# Stepwise replacements in a minibinder against an FMN reductase-like protein

The target was a bacterial NADPH-dependent FMN reductase-like domain-containing protein.

Target sequence: MRVMIKIAAINGSLREDSYSAKAIQIAIARIEALGAEVTFLDLRNMTLPFCDGGREYDQYPDVEKLRQTVKEADGLLLATPEYHGSVSGVMKNALDLMSFDELSGKVTGLISVLGGQPNSNALNHLRLIMRWVHGWVIPEQVAIGQAWQAFNEEGKLIDEKLSERFDKFAMSLVENSQKLR

Starting binder sequence: SEETAALLDQILSSLEGPGDGVGAALAMLRREGPKLSVEEVKERARKMLAAMKKHNGSKRDIARLEKVIAQ

Computed backbone of the complex, before any changes:
Amino acid sequence: MRVMIKIAAINGSLREDSYSAKAIQIAIARIEALGAEVTFLDLRNMTLPFCDGGREYDQYPDVEKLRQTVKEADGLLLATPEYHGSVSGVMKNALDLMSFDELSGKVTGLISVLGGQPNSNALNHLRLIMRWVHGWVIPEQVAIGQAWQAFNEEGKLIDEKLSERFDKFAMSLVENSQKLR
Amino acid sequence: SEETAALLDQILSSLEGPGDGVGAALAMLRREGPKLSVEEVKERARKMLAAMKKHNGSKRDIARLEKVIAQ
């Protein structure tokens, strides 16, 4: 009997209209079409403290929601805007509130978006973060440059080659989450 | 089986647009489908259908896939 693959998804923006939100939804649609269950941890609807280096956040029940959802997931999907050449602060903070208990061995896929020329800065920083906590980042990744022109009015991708990259990314995330769980 | 192959051909010929978000699922179905039972193929098609509906996929492609699954 086959158990459904669970993916936890985190978008590293608090903006309702963010391009990283559009990008993560494109990936989620593909992952769900593959038969995986996706839980989207919407940081806009969560109250998370700044990580203070400790582990106890009793006044913030959403920290436990974040931790438990990621712990139970077979895979993790992270999308971030590039802020100042790196990941967003809210993405880093969400990751800092978790530990090896949630992240060790976690199969992880990475997406970045930016308004300028495409680069891999935020993705490389996410790989360093995930390597430190013994995460298992898949080789496939998506970097969307010039994000303001990447999506049509319906929020769908304009570029067919970028769409195919999302297909390969989603396949890799789901397949590796199944193999390594 | 011949029944599985016919079902796969119907699914693959029914869906045309890359904008529906099913490209990954179709690629997997092409690769793995010949080894699946009829019911396993139908279950994958139902997952694709649910995702298309949730993410505002083509009404034409949704209707075509619904028809293939229902037979």
């Amino acid at each position: 009997m086959r158990v459904m693959i669970k993916i936890a998804a985190i978008n590293g923006s608090l903006r309702e209209d963010s391009y990283s939100a559009k990008a993560i939804q494109i990936a989620i649609a593909r992952i769900e079409a593959l038969g995986a269950e996706v839980t989207f941890l919407d940081l806009r609807n969560m109250t998370l403290p700044f990580c203070d280096g400790g582990r106890e956040y009793d006044q913030y029940p959403d920290v436990e929601k974040l931790r438990q959802t990621v712990k139970e997931a077979d895979g993790l999907l992270l999308a971030t805007p590039e802020y100042h050449g790196s990941v967003s602060g809210v993405m880093k903070n969400a990751l800092d509130l978790m530990s090896f208990d949630e992240l060790s061995g976690k199969v992880t896929g990475l997406i970045s978006v930016l308004g300028g020329q495409p680069n891999s800065n935020a993705l490389n920083h996410l790989r360093l973060i995930m390597r430190w906590v013994h995460g298992w980042v898949i080789p496939e990744q998506v970097a969307i440059g010039q994000a303001w022109q990447a999506f049509n009015e319906e929020g769908k991708l304009i570029d067919e080659k970028l769409s195919e990259r999302f297909d390969k990314f989603a396949m890799s995330l789901v397949e590796n989450s199944q193999k390594l769980r | 089986s011949e029944e599985t192959a016919a079902l796969l051909d119907q699914i693959l010929s029914s869906l045309e647009g890359p904008g529906d978000g099913v490209g990954a699922a179709l690629a997997m179905l092409r690769r793995e489908g010949p080894k699946l039972s009829v019911e396993e193929v139908k279950e994958r098609a139902r997952k694709m259908l649910a995702a298309m509906k949730k993410h505002n996929g083509s009404k034409r492609d949704i209707a075509r896939l619904e028809k293939v699954i229902a037979q």

All structures here were modeled, and every effect on binding is a prediction drawn from them, not a measurement.

## Trial 1: Met28 to Tyr

Replacing binder Met28 with Tyr left predicted binding about the same, so the starting design remained the template for the next trial. In helix 2, Met28 had rested against target Leu34, Met171 and Glu175, whereas the stiffer Tyr only grazed these and Arg2. Meanwhile, binder Arg44 gained a hydrogen bond to the target's Leu34 backbone, and binder Glu32 no longer sat near the like-charged target Glu175. These gains may have offset the looser packing.

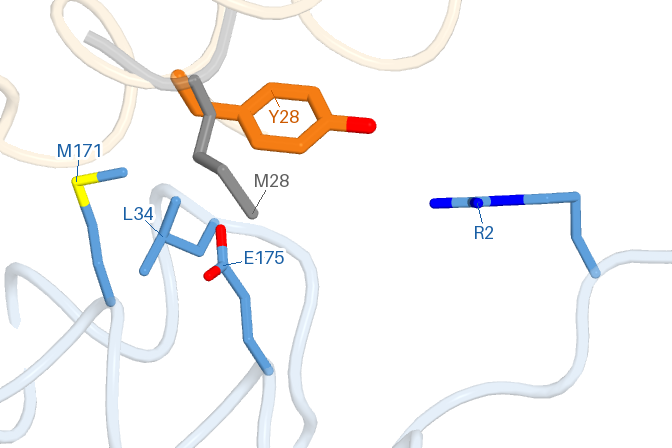
Met28 (gray) to Tyr (orange), with target Arg2, Leu34, Met171 and Glu175 in blue. In every panel, a dashed line is a polar contact in that particular model; the text goes by what most predictions agree on, which may be fewer bonds.

## Trial 2: Arg44 to Trp

Binder Arg44 to Trp was predicted to weaken binding greatly. This helix 3 arginine had no persistent target contact, yet the variant could not be placed reliably on the target. Lost contacts did not explain the result, though the bulky indole may have been hard to accommodate.

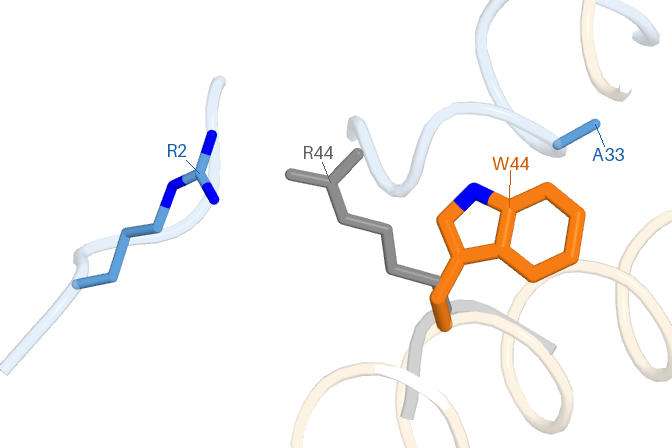
Arg44 to Trp, overlaid on the template's pose, with target Arg2 and Ala33.

## Trial 3: Positions 21, 24, 31 and 51

With binder Gly21 to Met, Ala24 to Ile, Arg31 to Asp and Ala51 to Leu, predicted binding was far weaker, and no dependable complex emerged. In the template, Ala24 nestled against target Leu34, Asp167 and Met171, Ala51 lay against target Glu32 and Ala33, and Arg31 formed a salt bridge with target Glu175. Charge reversal and crowding were both plausible causes.

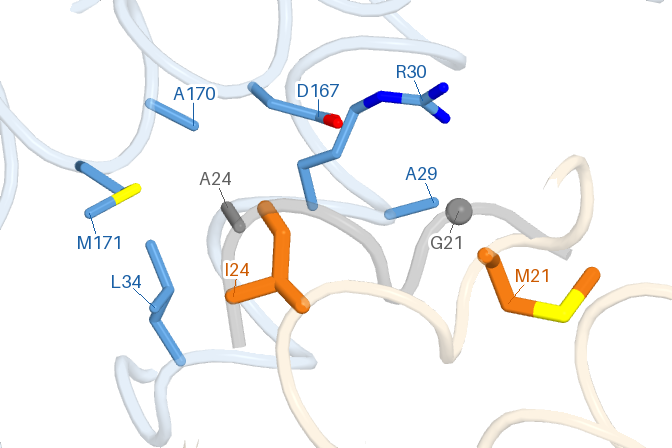
Ala24 to Ile and Gly21 to Met, with target Ala29, Arg30, Leu34, Asp167 and Met171.

## Trial 4: Positions 18, 24, 25 and 47

Binder Pro18 to Val, Ala24 to Ile, Ala25 to Leu and Lys47 to Asn together weakened predicted binding. Ile24 reached target Arg30 but lacked Ala24's backbone hydrogen bond to target Asp167. Leu25 lost the alanine's contacts with target Ala33 and Leu34, and binder Met28 lost its packing too, suggesting that larger side chains had shifted helix 2. Asn47 still touched target Gly35. New contacts from Val18 to target Glu160 and from binder Met48 to target Ala33 apparently did not compensate.

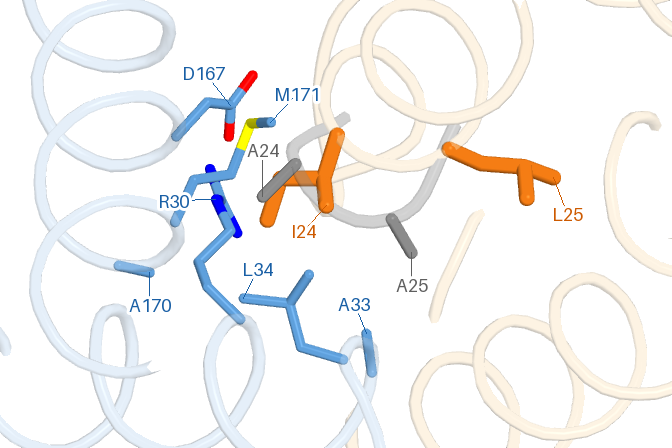
Ala24 to Ile and Ala25 to Leu, with target Arg30, Ala33, Leu34, Asp167 and Met171.

## Trial 5: Positions 19, 24, 48 and 55

Combining binder Gly19 to Thr, Ala24 to Val, Met48 to Phe and His55 to Asp made predicted binding much weaker and left the binder's placement uncertain. His55, in helix 3, had leaned on target Ala29 and hydrogen-bonded to target Glu32. An aspartate there could repel that glutamate, although the other replacements may also have contributed.

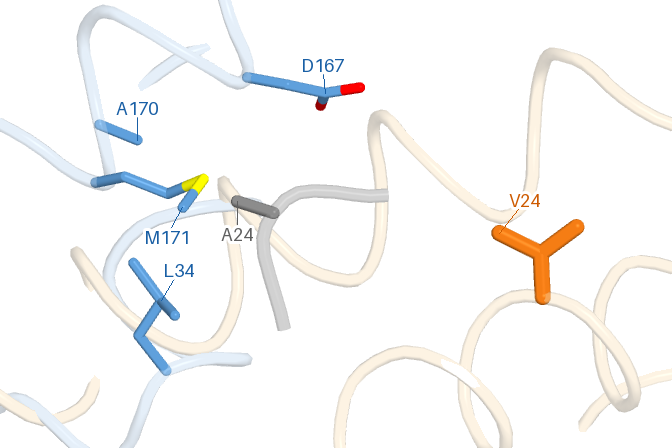
Ala24 to Val, overlaid on the template's pose, with target Leu34, Asp167, Ala170 and Met171.

## Trial 6: Positions 24, 25, 51 and 54

Binder Ala24 to Gly, Ala25 to Pro, Ala51 to Gly and Lys54 to Gln were predicted to weaken binding sharply. No trustworthy bound structure resulted. All three alanines had sat against the target, and Lys54 had formed a salt bridge with target Glu32. Glycine removes packing surface, proline can distort a helix and glutamine carries no charge, so both fold and interface may have suffered.

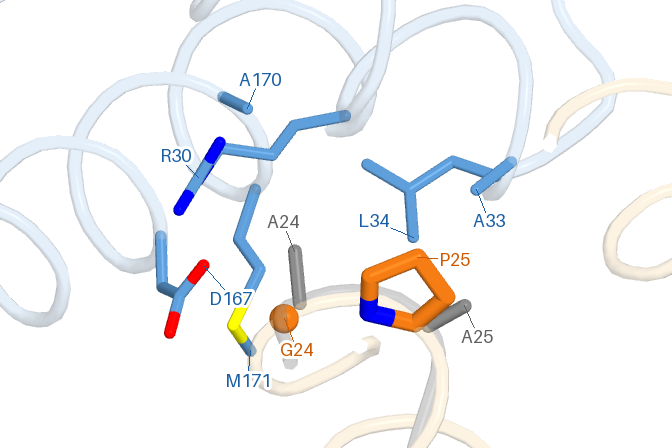
Ala24 to Gly and Ala25 to Pro, overlaid on the template's pose, with target Ala33, Leu34, Asp167 and Met171.

## Trial 7: Lys47 to His

Binder Lys47 to His was predicted to strengthen binding, and this variant became the template. Both side chains lay against target Gly35 from helix 3, so the contacts offered no clear explanation. Perhaps a compact ring suited the exposed backbone of a glycine better than a long, flexible, charged chain did.

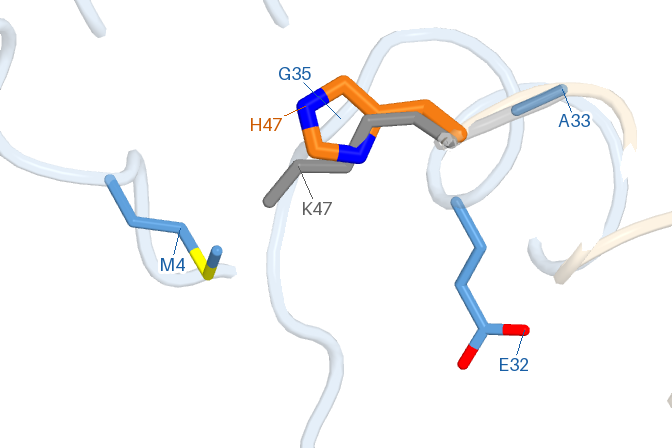
Lys47 to His, with target Met4, Glu32, Ala33 and Gly35.

## Trial 8: Gly23 to Lys

Changing binder Gly23 to Lys gave weaker predicted binding than the His47 template. The helix 2 glycine had only brushed target Asp167, while lysine formed a salt bridge with target Glu160, and binder Ala25 gained contact with target Leu34. However, binder Ala24 lost its backbone hydrogen bond to target Asp167, and binder Ala27 came away from target Met171. The new ion pair seemed a poor trade for that close fit.

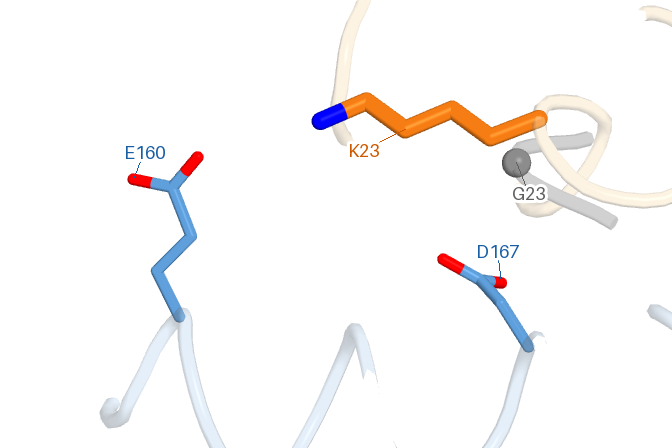
Gly23 to Lys, with target Glu160 and Asp167.

## Trial 9: Ala27 to Asp

With binder Ala27 replaced by Asp, predicted binding was weaker. This helix 2 position still touched target Met171, but now put a carboxylate near target Asp167. Charge repulsion, along with the cost of holding a charge against a nonpolar methionine, probably accounted for the loss.

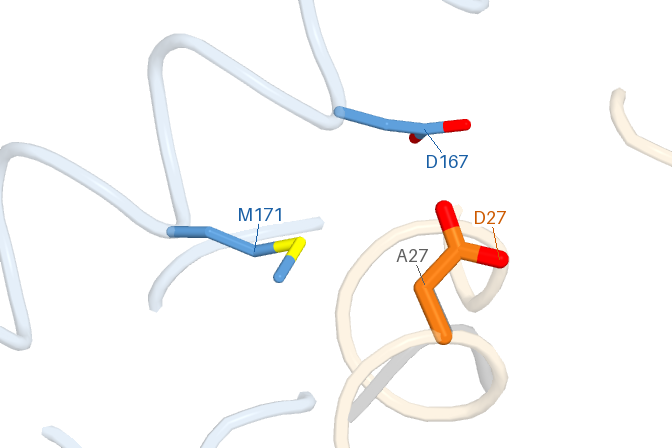
Ala27 to Asp, with target Asp167 and Met171.

## Trial 10: Arg31 to Tyr

Binder Arg31 to Tyr greatly weakened predicted binding. The salt bridge from helix 2 to target Glu175 disappeared, and tyrosine found no lasting partner. As a single replacement, this was good evidence that the modeled interface relied on that ion pair.

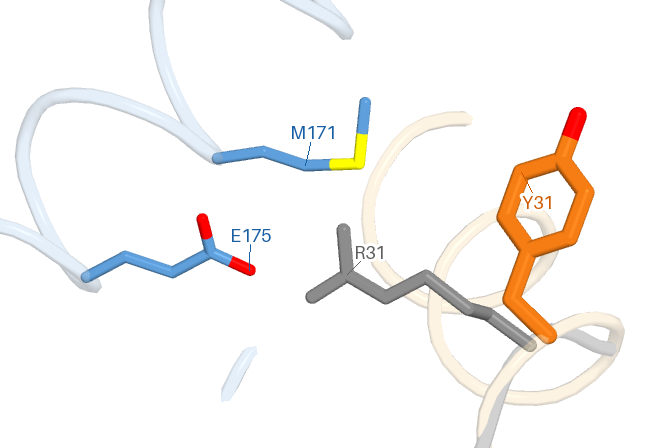
Arg31 to Tyr, with target Met171 and Glu175.

## Trial 11: Positions 27, 32, 40 and 54

After binder Ala27 to Thr, Glu32 to Ile, Glu40 to Pro and Lys54 to Glu, predicted binding was far weaker, with no well-defined complex. Glu54 put a negative charge where lysine had paired with target Glu32, and Pro40 might have disturbed helix 3. Neither effect could be separated from the helix 2 changes near target Met171 and Glu175.

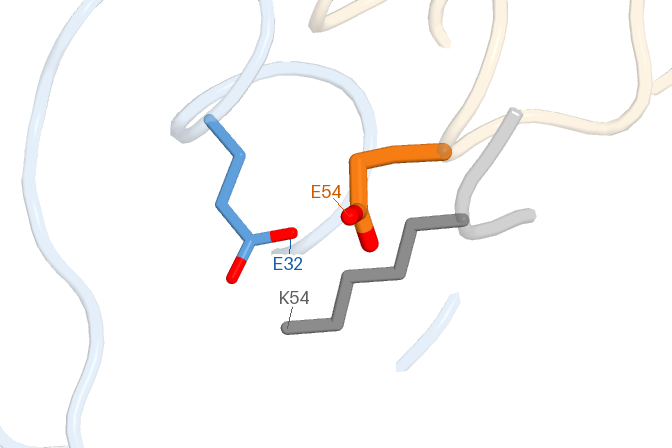
Lys54 to Glu, overlaid on the template's pose, with target Glu32.

## Trial 12: Positions 40, 44, 54 and 55

Binder Glu40 to Tyr, Arg44 to Met, Lys54 to Arg and His55 to Leu were predicted to weaken binding severely. The variant had no reliable orientation on the target. Arg54 preserved the positive charge, but Leu55 could not supply histidine's hydrogen bond to target Glu32, making it one suspect. Glu40 had made no stable target contact, and Arg44 had merely sat near the like-charged target Arg2.

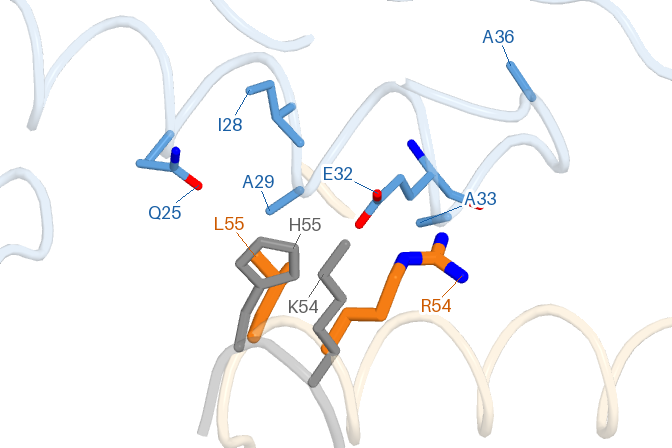
His55 to Leu and Lys54 to Arg, overlaid on the template's pose, with target Gln25, Ile28, Ala29 and Glu32.

## Trial 13: Glu40 to Gln

Binder Glu40 to Gln made no appreciable difference to predicted binding and was not kept. Neither side chain engaged the target consistently, suggesting that this helix 3 charge mattered little.

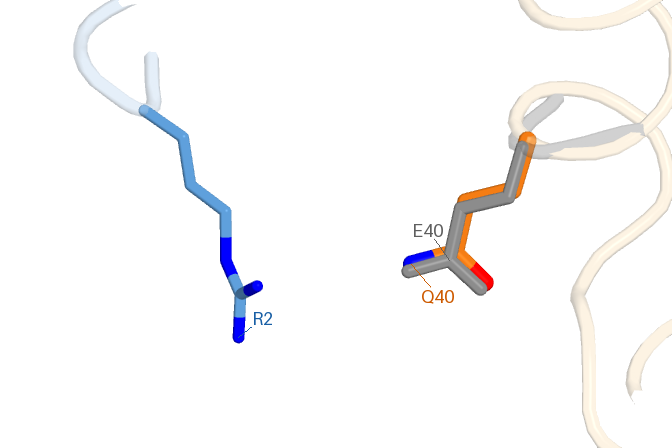
Glu40 to Gln, with target Arg2.

## Trial 14: Positions 19, 40, 54 and 55

With binder Gly19 to Tyr, Glu40 to Gln, Lys54 to Gly and His55 to Ile, predicted binding fell steeply, and the complex could not be modeled with confidence. Gln40 alone had been neutral, which pointed toward the other replacements. Removing both the salt bridge and the hydrogen bond to target Glu32 was a likely cause, though tyrosine may also have strained the loop near target Lys156.

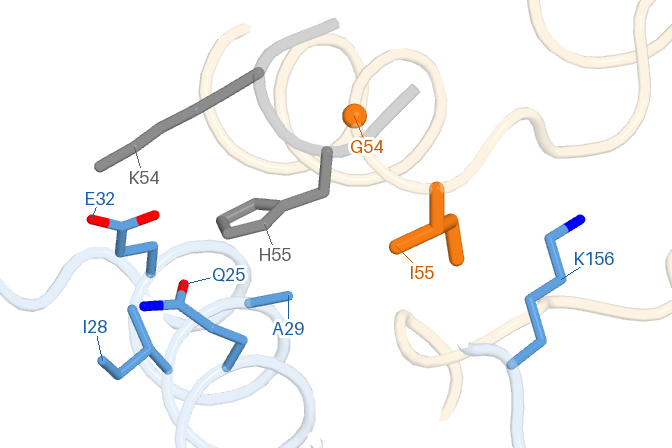
His55 to Ile and Lys54 to Gly, with target Gln25, Ile28, Ala29, Glu32 and Lys156.

## Trial 15: Positions 23, 24, 51 and 55

Binder Gly23 to Asn, Ala24 to Lys, Ala51 to Arg and His55 to Ile produced much weaker predicted binding and no convincing docked arrangement. Long, charged side chains may not have fitted where the two alanines had met the surface around target Ala33 and Leu34. Ile55 also lacked a polar group for target Glu32.

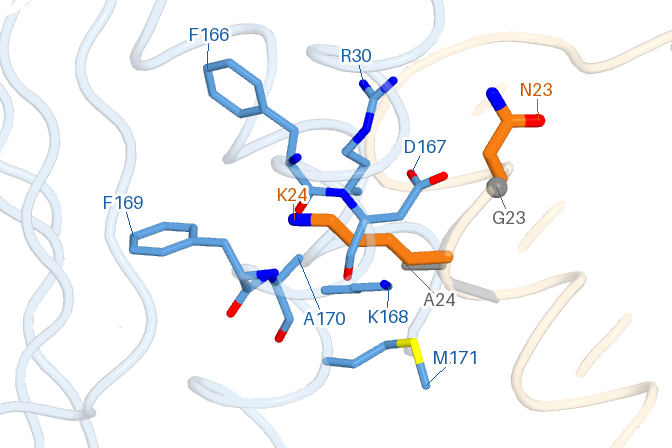
Ala24 to Lys and Gly23 to Asn, overlaid on the template's pose, with target Arg30, Asp167, Ala170 and Met171.

## Trial 16: Positions 21, 24, 27 and 28

Together, binder Gly21 to Leu, Ala24 to Pro, Ala27 to Ile and Met28 to Tyr strengthened predicted binding, and all four joined His47 in the template. In the loop, Leu21 settled against target Ala29, which glycine had only skimmed. Pro24 gave up the backbone hydrogen bond to target Asp167, but kept the packing against target Leu34, Asp167 and Met171 and added Arg30. Proline is often tolerated at the start of a helix and may have stiffened this one.

Ile27 presented a larger nonpolar group to target Met171, while Tyr28 made only light contact. As in trial 1, binder Arg44 gained a hydrogen bond to the target's Leu34 backbone, and binder Glu32 was no longer close to target Glu175. Since Tyr28 alone had been neutral, better hydrophobic packing from the others was a reasonable explanation, but none was isolated.

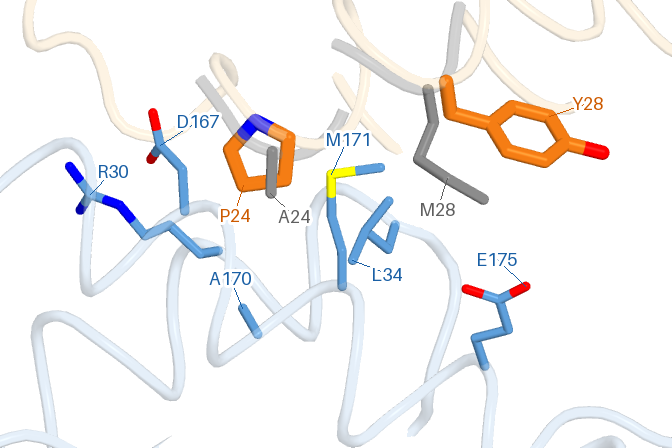
Ala24 to Pro and Met28 to Tyr, with target Arg30, Leu34, Asp167, Met171 and Glu175.

## Trial 17: Asp20 to Lys

When binder Asp20 became Lys, predicted binding was stronger, and the replacement was carried into the template. Like aspartate, lysine only grazed target Arg30, though it also brushed target Asp167. The clearer change was next door, where the backbone of binder Gly19 gained hydrogen bonds to both of those residues. Reversing the charge may have let the loop settle closer to the target's aspartate.

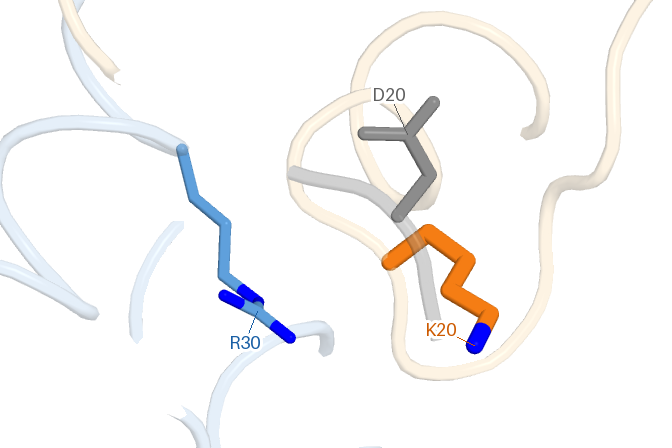
Asp20 to Lys, with target Arg30.

## Trial 18: Arg44 to Ser

Binder Arg44 to Ser left predicted binding essentially unchanged, so the template kept arginine. Serine lost the hydrogen bond to the target's Leu34 backbone and made only glancing contact with target Ala33. That bond therefore appeared dispensable.

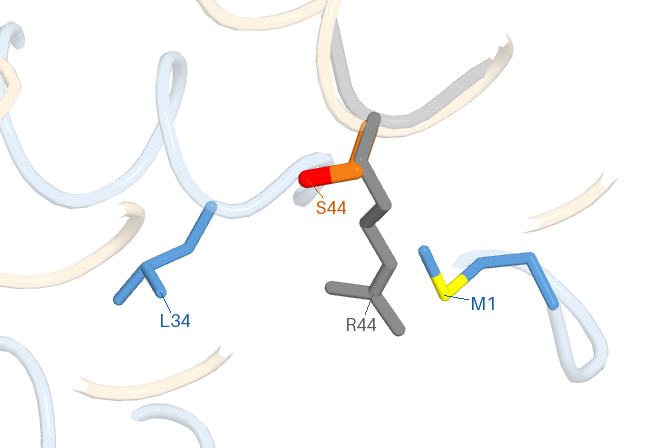
Arg44 to Ser, with target Met1 and Leu34.

## The final design

The best design came from trial 17, with predicted binding far stronger than at the start and a confidently modeled interface. It carried Asp20 to Lys, Gly21 to Leu, Ala24 to Pro, Ala27 to Ile, Met28 to Tyr and Lys47 to His.

Final binder sequence: SEETAALLDQILSSLEGPGKLVGPALIYLRREGPKLSVEEVKERARHMLAAMKKHNGSKRDIARLEKVIAQ

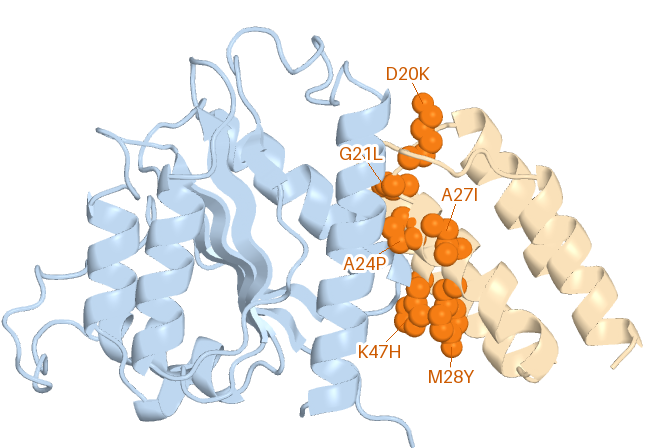
The final complex, with the target in pale blue, the binder in pale orange and side chains that differ from the start as orange spheres.

## What this target wants from a binder

The predictions favored close nonpolar packing flanked by partners for the target's acids. On the binder, that meant Leu21 against target Ala29, compact Pro24 against target Arg30, Leu34 and Asp167, and Ile27 against target Met171. Helix 3 contributed small Ala51 against target Glu32 and Ala33, and His47, preferred over lysine, against target Gly35.

The best-supported polar contact was binder Arg31 with target Glu175. Binder Lys54 and His55 both engaged target Glu32 and seemed worth keeping, though they were only changed in combinations. Backbone hydrogen bonds linked binder Gly19 to target Arg30, Ser163 and Asp167, apparently helped by lysine at binder position 20, and binder Asn56 to target Lys156.

The predictions disfavored an acid at binder position 27, lysine at 23, tryptophan at 44 and loss of Arg31. Less certainly, they argued against bulky side chains or glycine at 24 and 51, and against leucine or proline at 25.